The target is an EfeO-type cupredoxin-like domain-containing protein.

Target sequence: MLMLFLIATDVVAQTPEFEIEIREHLFYPSELRIPAGQKIKLIIRNLDATPEEFESYELNREKVIVGNSQGIVFIGPLKAGEYPFFGEFNPKTAQGKVIVE

Starting nanobody, numbered sequentially along the chain: QVQLQESGGGLVQPGGSLRLSCAASGFTFSDYYMSWVRQAPGEGREWVSYISPDSSTIYYADSVKGRFTIARDNVKNTLYLLMDSLKSDDTAVYYCARLNVRDDSDTPRGLSIVWGQGTQVTVSS

Predicted complex (target, then binder):
């Protein structure tokens, strides 16, 4: 009697990745477009020497990214709409929004 | 419950020195970046310094380099700021802050930075 062992392969679902840079206390891009209905991985690269914060009331997210490093923020799944974000320590310049469509 | 309690602030003359302490409780202190942030009257908050969990990465604002020293004691769960050659521009409330910089799956609001109550430093003749 031949027993066949099925090796379970883990299927790693690829979460869509989007990048935001922080430099000169600004977010680039300041308007980021992402698809609705999916979990999204945001990679935030801080090119400034000072820490910055990615903060959003509508996304319910808050992340400190220390200088010359990166941080990861997961968002969604989201309904279509606009979701503002800002940097708490440079709020006059560090502004942006996520546009979900 | 996470708590950060600063001490060591006060009134000093220009050229003087102070040592600030921040006693931490309610979390695994050795897992977190710790920082000092100051706020002068009528101004926004300024990052003064931060230190990685193992003290291998340290940042100082240009305004304090060579005068201030950040240190941590992971056995005593205490963060320090040694301030030398104090200037009137150093007058501020100094906050201890715990930074969550880990890459985890979800980071809701209110968990990224934990703030202490602050300690007043006044440099005046």
């Amino acid at each position: 009697m031949l027993m066949l062992f099925l090796i379970a392969t883990d299927v790693v679902a690829q979460t869509p990745e989007f990048e935001i840079e922080i430099r000169e206390h600004l977010f680039y891009p300041s308007e980021l477009r992402i698809p609705a209905g999916q979990k999204i991985k945001l990679i935030i690269r801080n090119l400034d020497a000072t820490p910055e914060e990615f903060e959003s009331y509508e996304l319910n997210r808050e992340k400190v990214i220390v200088g010359n490093s990166q941080g990861i923020v997961f968002i969604g799944p989201l309904k279509a709409g606009e979701y503002p974000f800002f940097g708490e320590f440079n709020p006059k310049t560090a502004q942006g929004k996520v546009i979900v469509e | 419950q996470v708590q950060l309690q600063e001490s060591g602030g006060g009134l000093v003359q220009p050229g003087g020195s102070l040592r600030l302490s921040c006693a931490a409780s309610g979390f695994t202190f050795s897992d977190y970046y710790m920082s000092w942030v100051r706020q002068a009257p009528g101004e926004g908050r300024e990052w003064v310094s931060y230190i990685s969990p193992d003290s291998s990465t340290i940042y100082y604002a240009d305004s304090v380099k060579g005068r201030f020293t950040i240190a941590r004691d992971n056995v005593k769960n205490t963060l320090y700021l040694l301030m030398d050659s104090l200037k009137s521009d150093d007058t501020a409330v100094y906050y201890c802050a715990r930074l969550n910089v880990r890459d985890d799956s979800d980071t809701p609001r209110g968990l990224s930075i934990v703030w202490g109550q602050g300690t007043q430093v006044t440099v005046s003749s």

All structures and outcomes here are computed predictions, and none comes from a binding experiment.

What happens when the binder's tyrosine 50 is mutated to asparagine and arginine 109 to lysine?

Result: Predicted affinity falls. In the starting design, Tyr50 in CDR2 rests against target Pro51 and Val66 and hydrogen-bonds to the Gly67 backbone. Arg109 in CDR3 forms a salt bridge with target Glu55 and lies along Tyr57, Asn60, Arg61 and Glu62. The mutant cannot be placed reliably, and neither mutation can be blamed alone.

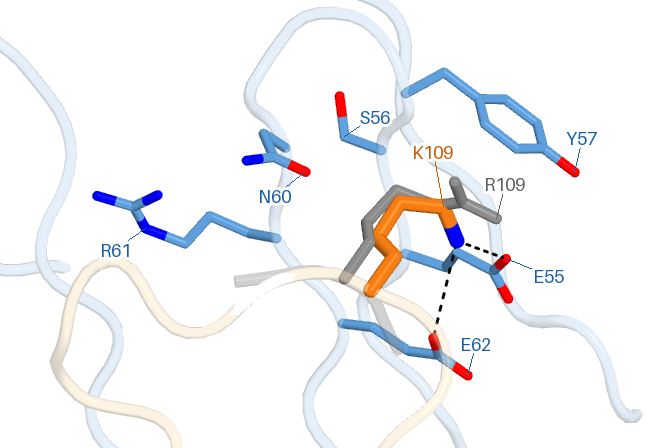
Arginine 109 to lysine, with the old side chain gray, the new one orange, and target residues including Glu55 and Tyr57 blue. Here and below, any dashes link polar atoms that lie close in one sampled model; the text goes by what most predictions agree on, which may be fewer bonds.

How does mutating tyrosine 59 to glycine affect the starting design?

Result: The design ranks lower. This CDR2 tyrosine lies against target Ala49 and Thr50. Glycine has no side chain to cover them, which may explain the decline, though the new binding arrangement is uncertain.

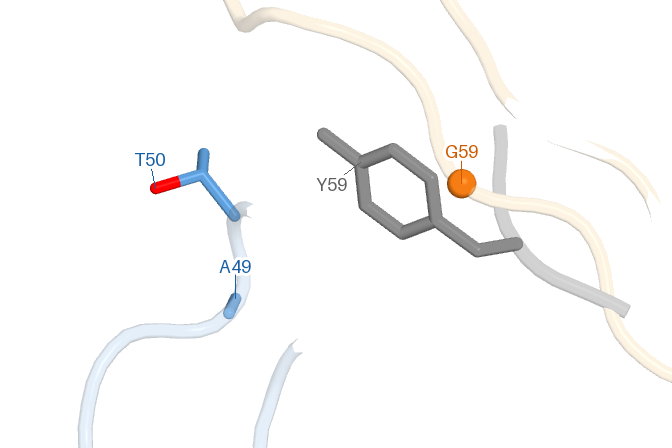
Tyrosine 59 to glycine, beside target Ala49 and Thr50.

What about threonine 107 to serine, in CDR3?

Result: Predicted affinity rises, making this the best design so far. Threonine only grazes the target from Asn60 to Lys63, whereas serine makes a backbone-to-backbone hydrogen bond with Glu62 and sits against Lys63. Removing the branch next to the backbone probably lets the loop settle closer, although binder Leu99 and Val101 lose contact with target Val64.

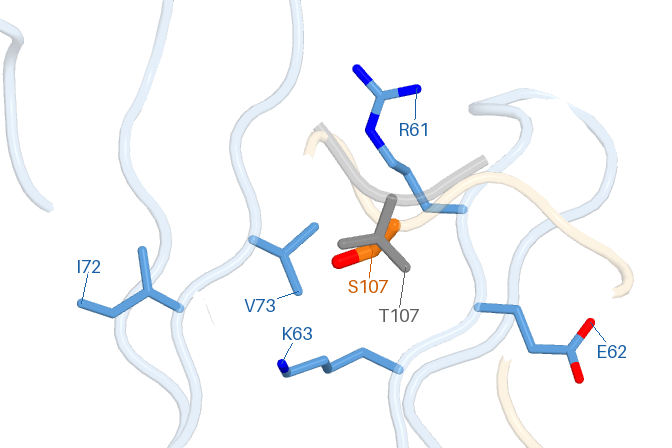
Threonine 107 to serine, near target Glu62 and Lys63.

With Ser107 kept, how do tyrosine 50 to leucine, tyrosine 59 to leucine and arginine 109 to histidine fare?

Result: The combination ranks far lower and yields no trustworthy model of the complex. It removes the rings that meet target Ala49, Pro51 and Val66, along with the arginine paired with Glu55. Their separate costs are unknown.

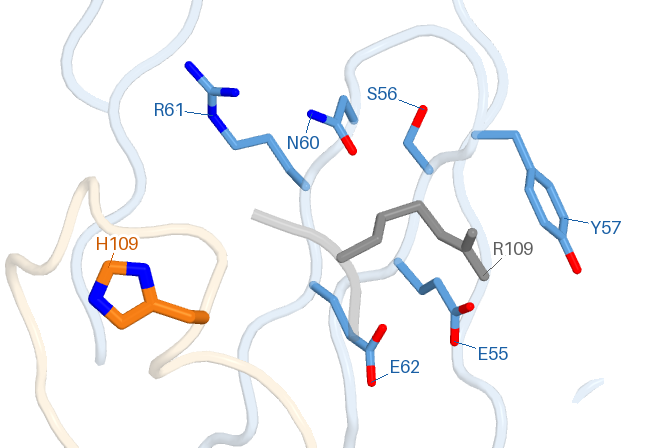
Arginine 109 to histidine, overlaid on the earlier design's pose near target Glu55 and Tyr57.

What does asparagine 100 to aspartate do?

Result: The mutation is predicted to be neutral and is not kept. In CDR3, Asn100 merely brushes target Val64, and aspartate brushes Lys63 and Val64. The added negative charge finds no salt bridge, which may be why little changes.

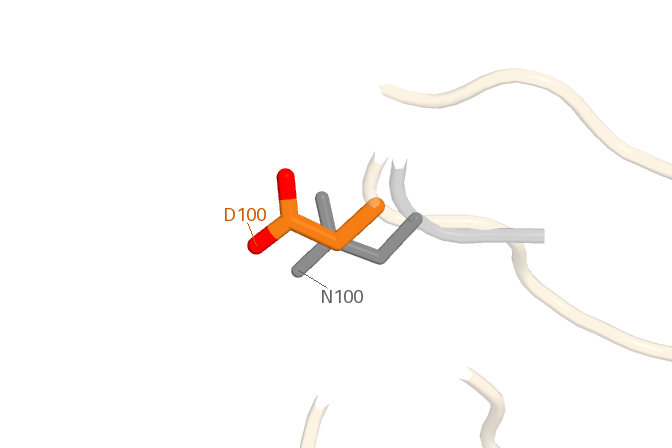
Asparagine 100 to aspartate, with no target residue near enough to draw.

How does isoleucine 113 to lysine compare with the best design so far?

Result: It ranks lower. Ile113 in CDR3 makes hydrophobic contact with target Val64 and Phe89. Lysine keeps Val64 and gains salt bridges with Glu53, Glu62 and Glu88, but leaves Phe89. In this setting, the charge pairs may not repay the lost packing and the cost of shedding water.

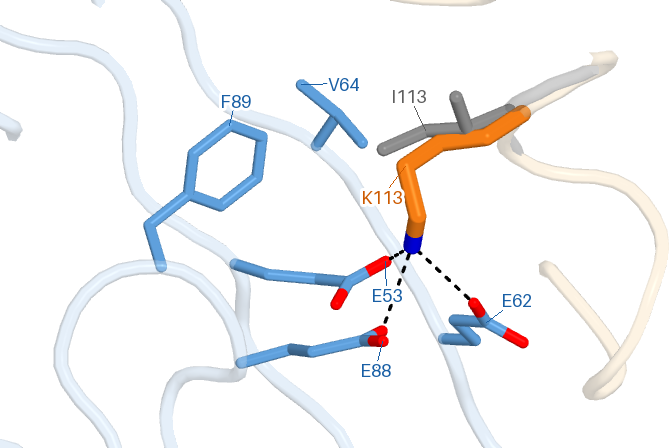
Isoleucine 113 to lysine, among target Glu53, Glu62, Glu88 and Phe89.

What follows from mutating serine 112 to asparagine?

Result: The change is predicted to be deleterious. Ser112 in CDR3 hydrogen-bonds to target Glu53 and Glu62, while asparagine touches Glu62 without either bond. Its amide may fit this acidic spot less well than a small hydroxyl, with no positive charge to compensate.

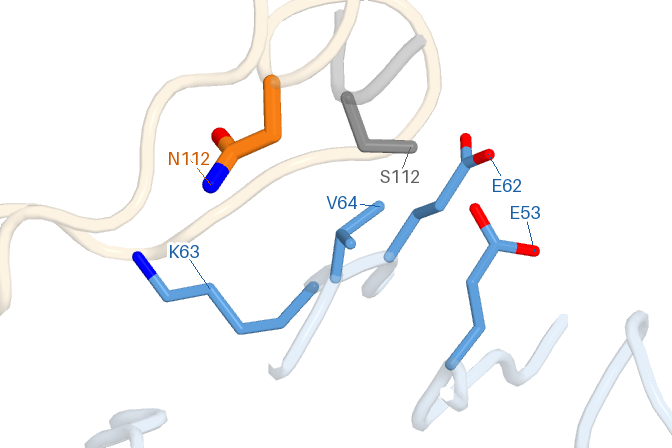
Serine 112 to asparagine, beside target Glu53 and Glu62.

And valine 101 to glutamate together with arginine 109 to tyrosine?

Result: Predicted affinity falls sharply. Val101 in CDR3 has a backbone hydrogen bond to target Lys63, but glutamate holds no lasting contact. Tyr109 only skims target Asn60, giving up the Glu55 salt bridge and the surrounding packing. Binder Arg102 and Asp103 also lose bonds while Asn100 and Asp104 gain others, suggesting that the pair rearranges the loop.

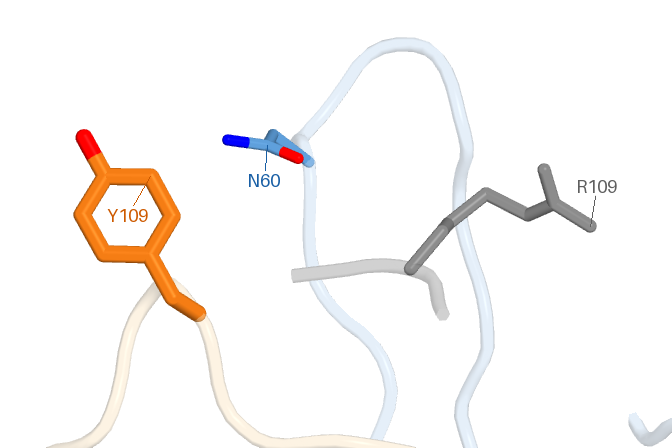
Arginine 109 to tyrosine near target Asn60, with the old binder overlaid on the new pose.

What is the effect of arginine 109 to aspartate, serine 112 to lysine and isoleucine 113 to glutamate?

Result: The set is predicted to be strongly deleterious. No dependable pose emerges, but repulsion is a plausible cause. Asp109 replaces the partner of target Glu55, and Glu113 brings a negative charge near target Glu53, Glu62 and Glu88. The part played by Lys112 cannot be separated.

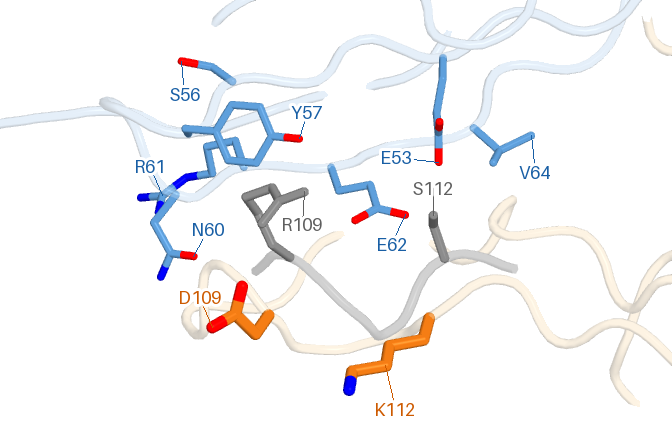
Arginine 109 to aspartate and serine 112 to lysine, near target Glu53, Tyr57 and Glu62.

Where do serine 107 to tyrosine and arginine 109 to histidine leave the design?

Result: It ranks lower than the best design so far. Tyr107 retains the backbone bond to target Glu62 but no longer lies against Lys63. His109 still meets target Glu55 and Tyr57, with a hydrogen bond replacing the salt bridge. Being shorter and mostly uncharged, histidine may be an incomplete substitute for arginine, though either mutation could contribute.

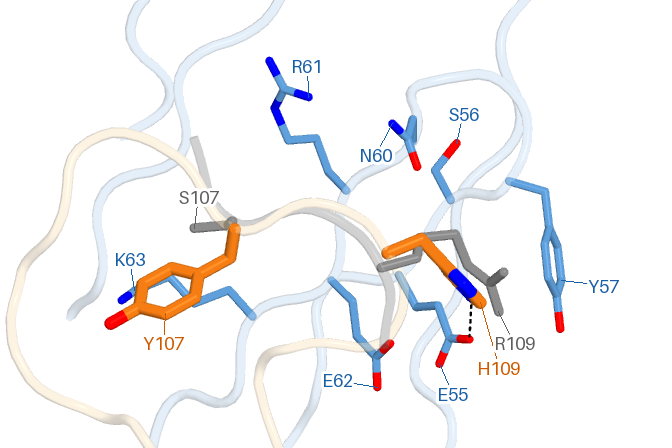
Serine 107 to tyrosine and arginine 109 to histidine, near target Glu55, Tyr57, Glu62 and Lys63.

What does tyrosine 50 to proline bring?

Result: Predicted affinity falls steeply, and the binder's placement becomes unclear. Proline probably cannot reproduce tyrosine's reach to target Pro51, Val66 and the Gly67 backbone. It may also distort the binder's own strand.

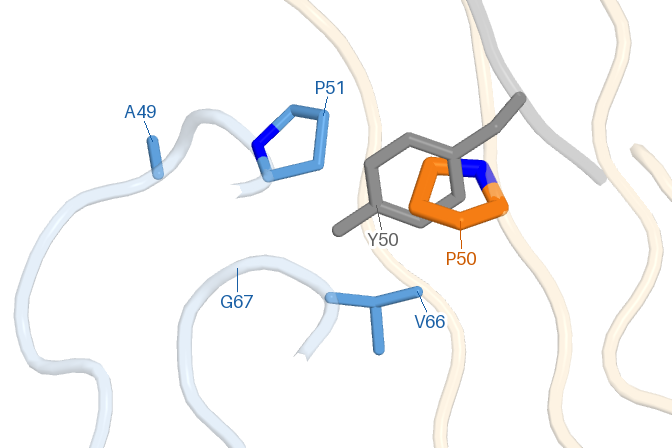
Tyrosine 50 to proline, near target Pro51, Val66 and Gly67.

How do asparagine 100 to histidine, serine 107 to threonine and serine 112 to alanine perform together?

Result: This design ranks lower. His100 stays peripheral, Thr107 loses the backbone bond to target Glu62, and Ala112 lacks the hydroxyl that bonded to Glu53 and Glu62. The earlier comparison at position 107 suggests that threonine accounts for some of the decline.

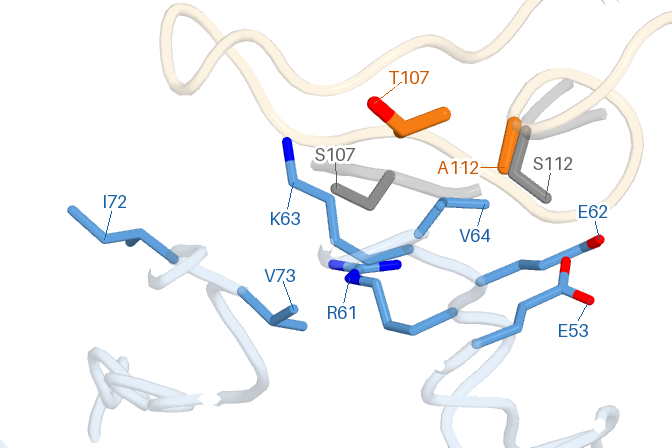
Serine 112 to alanine and serine 107 to threonine, near target Glu53, Glu62 and Lys63.

What about asparagine 100 to tyrosine with serine 112 to lysine?

Result: The pair is predicted to be beneficial and joins Ser107 in the best design so far. Tyr100, like asparagine, hardly reaches target Val64. Lys112 stays against target Glu62 but loses serine's hydrogen bonds. Elsewhere, binder Trp47 gains contact with target Thr50, and binder Val101 with Val64. A positive charge may suit the acidic surroundings, but the contacts do not clearly explain the gain.

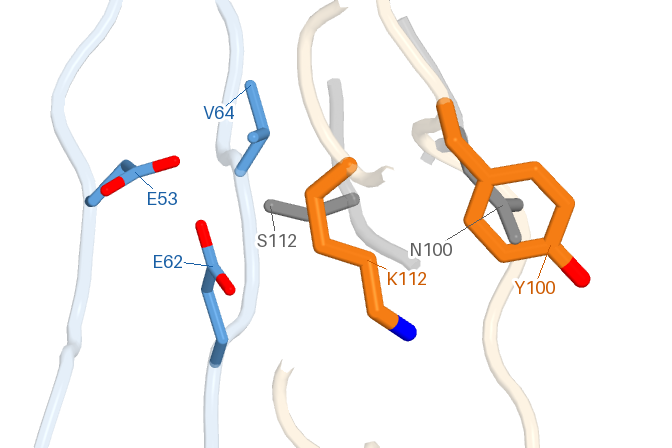
Serine 112 to lysine and asparagine 100 to tyrosine, with target Glu53, Glu62 and Val64.

From there, what do valine 101 to proline, serine 105 to glycine and isoleucine 113 to lysine do?

Result: The design ranks much lower, with no reliable structure of the complex. Beforehand, Val101 bonds through its backbone to target Lys63, Ser105 grazes target Phe74, and Ile113 covers target Val64 and Phe89. Proline restricts a backbone and glycine loosens it, so CDR3 may lose its shape, but no single cause is isolated.

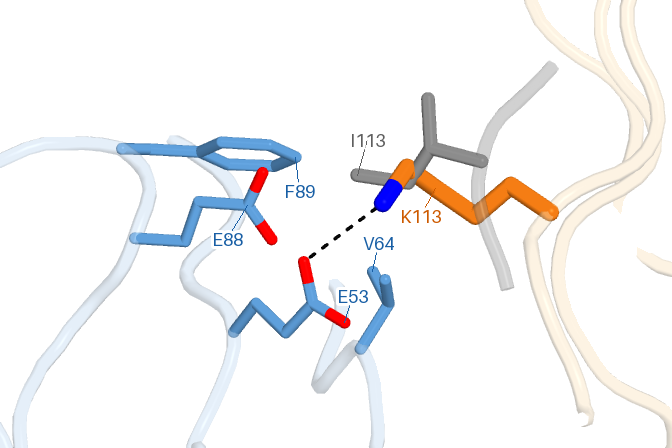
Isoleucine 113 to lysine, near target Glu53, Val64, Glu88 and Phe89.

How do methionine 34 to aspartate, lysine 112 to threonine and isoleucine 113 to lysine fare?

Result: Predicted affinity rises, and all three are carried into the best design so far. Thr112 restores the hydrogen bonds to target Glu53 and Glu62. Lys113 gives up target Val64 and forms salt bridges with Glu53, Glu62 and Glu88, this time while staying against Phe89. Position 34, in CDR1, has no persistent target contact before or after. Since Lys113 alone ranked lower earlier, its value probably depends on its neighbours, and no one mutation can take the credit.

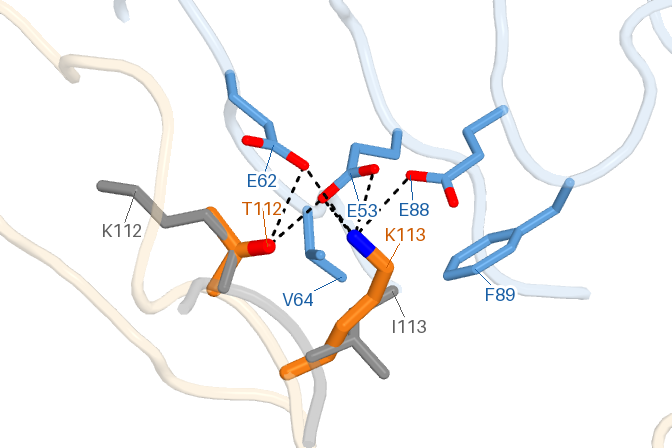
Isoleucine 113 to lysine and lysine 112 to threonine, among target Glu53, Glu62, Glu88 and Phe89.

What comes of mutating tyrosine 33 to leucine, in CDR1?

Result: The mutation is predicted to be highly deleterious. Both side chains touch target Val66, but with leucine, binder Tyr50 loses its hydrogen bond to the target's Gly67 backbone. The Tyr33 ring may help position Tyr50, although the contacts only partly explain so large a drop.

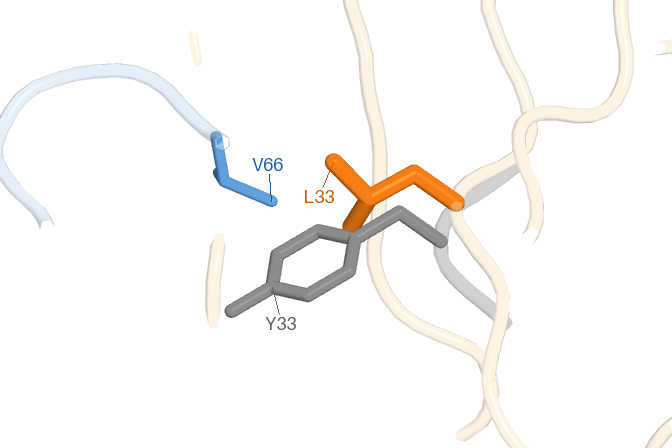
Tyrosine 33 to leucine, beside target Val66.

What happens with serine 55 to glycine and serine 107 to alanine?

Result: Predicted affinity is about unchanged, and neither mutation is kept. Position 55 in CDR2 makes no lasting target contact either way. Ala107 loses serine's hydrogen bond to target Lys63 but keeps the Glu62 backbone bond and the packing against Lys63 and Val73. This suggests that backbone fit matters more here than the hydroxyl.

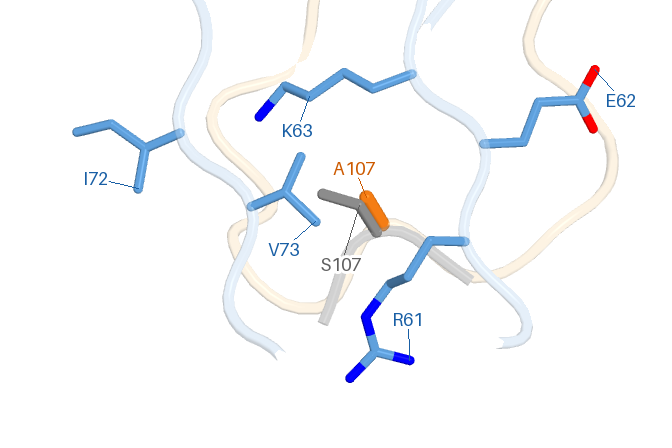
Serine 107 to alanine, near target Glu62, Lys63 and Val73.

Which design ranks highest overall?

It is the one carrying methionine 34 to aspartate, asparagine 100 to tyrosine, threonine 107 to serine, serine 112 to threonine and isoleucine 113 to lysine. It ranks far above the start, and its interface is modelled with confidence.

Final sequence: QVQLQESGGGLVQPGGSLRLSCAASGFTFSDYYDSWVRQAPGEGREWVSYISPDSSTIYYADSVKGRFTIARDNVKNTLYLLMDSLKSDDTAVYYCARLYVRDDSDSPRGLTKVWGQGTQVTVSS

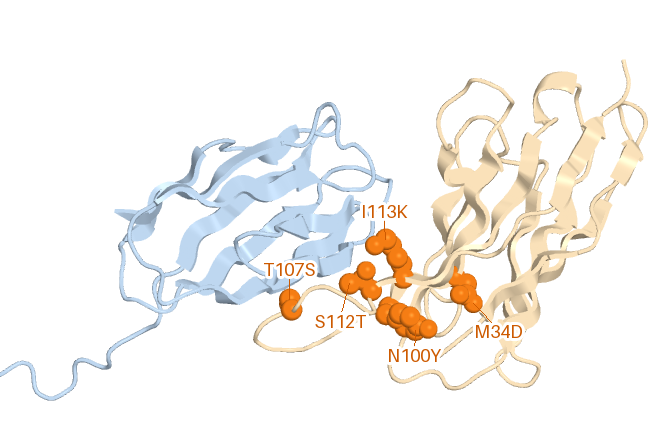
The final complex, with the target pale blue, the binder pale orange, and side chains that differ from the start as orange spheres.

What does this target want from a binder?

The predictions favor a CDR3 that lies closely along target Arg61 to Lys63 and complements the nearby glutamates. That means arginine at binder position 109 for target Glu55, and a small, unbranched serine or alanine at 107 for backbone pairing with target Glu62. Thr112 and Lys113 suit the patch formed by target Glu53, Glu62 and Glu88, though Lys113 is favored only in the design that also has Thr112 and Asp34, where it retains contact with target Phe89.

The predictions also favor keeping binder Tyr33, Tyr50 and Tyr59 against the target loops at Ala49 to Pro51 and Val66 to Gly67, alongside framework Trp47. They argue against replacing those tyrosines or Arg109, and against threonine at 107 or asparagine at 112. Acidic residues at 101, 109 or 113 and proline at 101 also look unfavorable, though these appear only in combination with other mutations.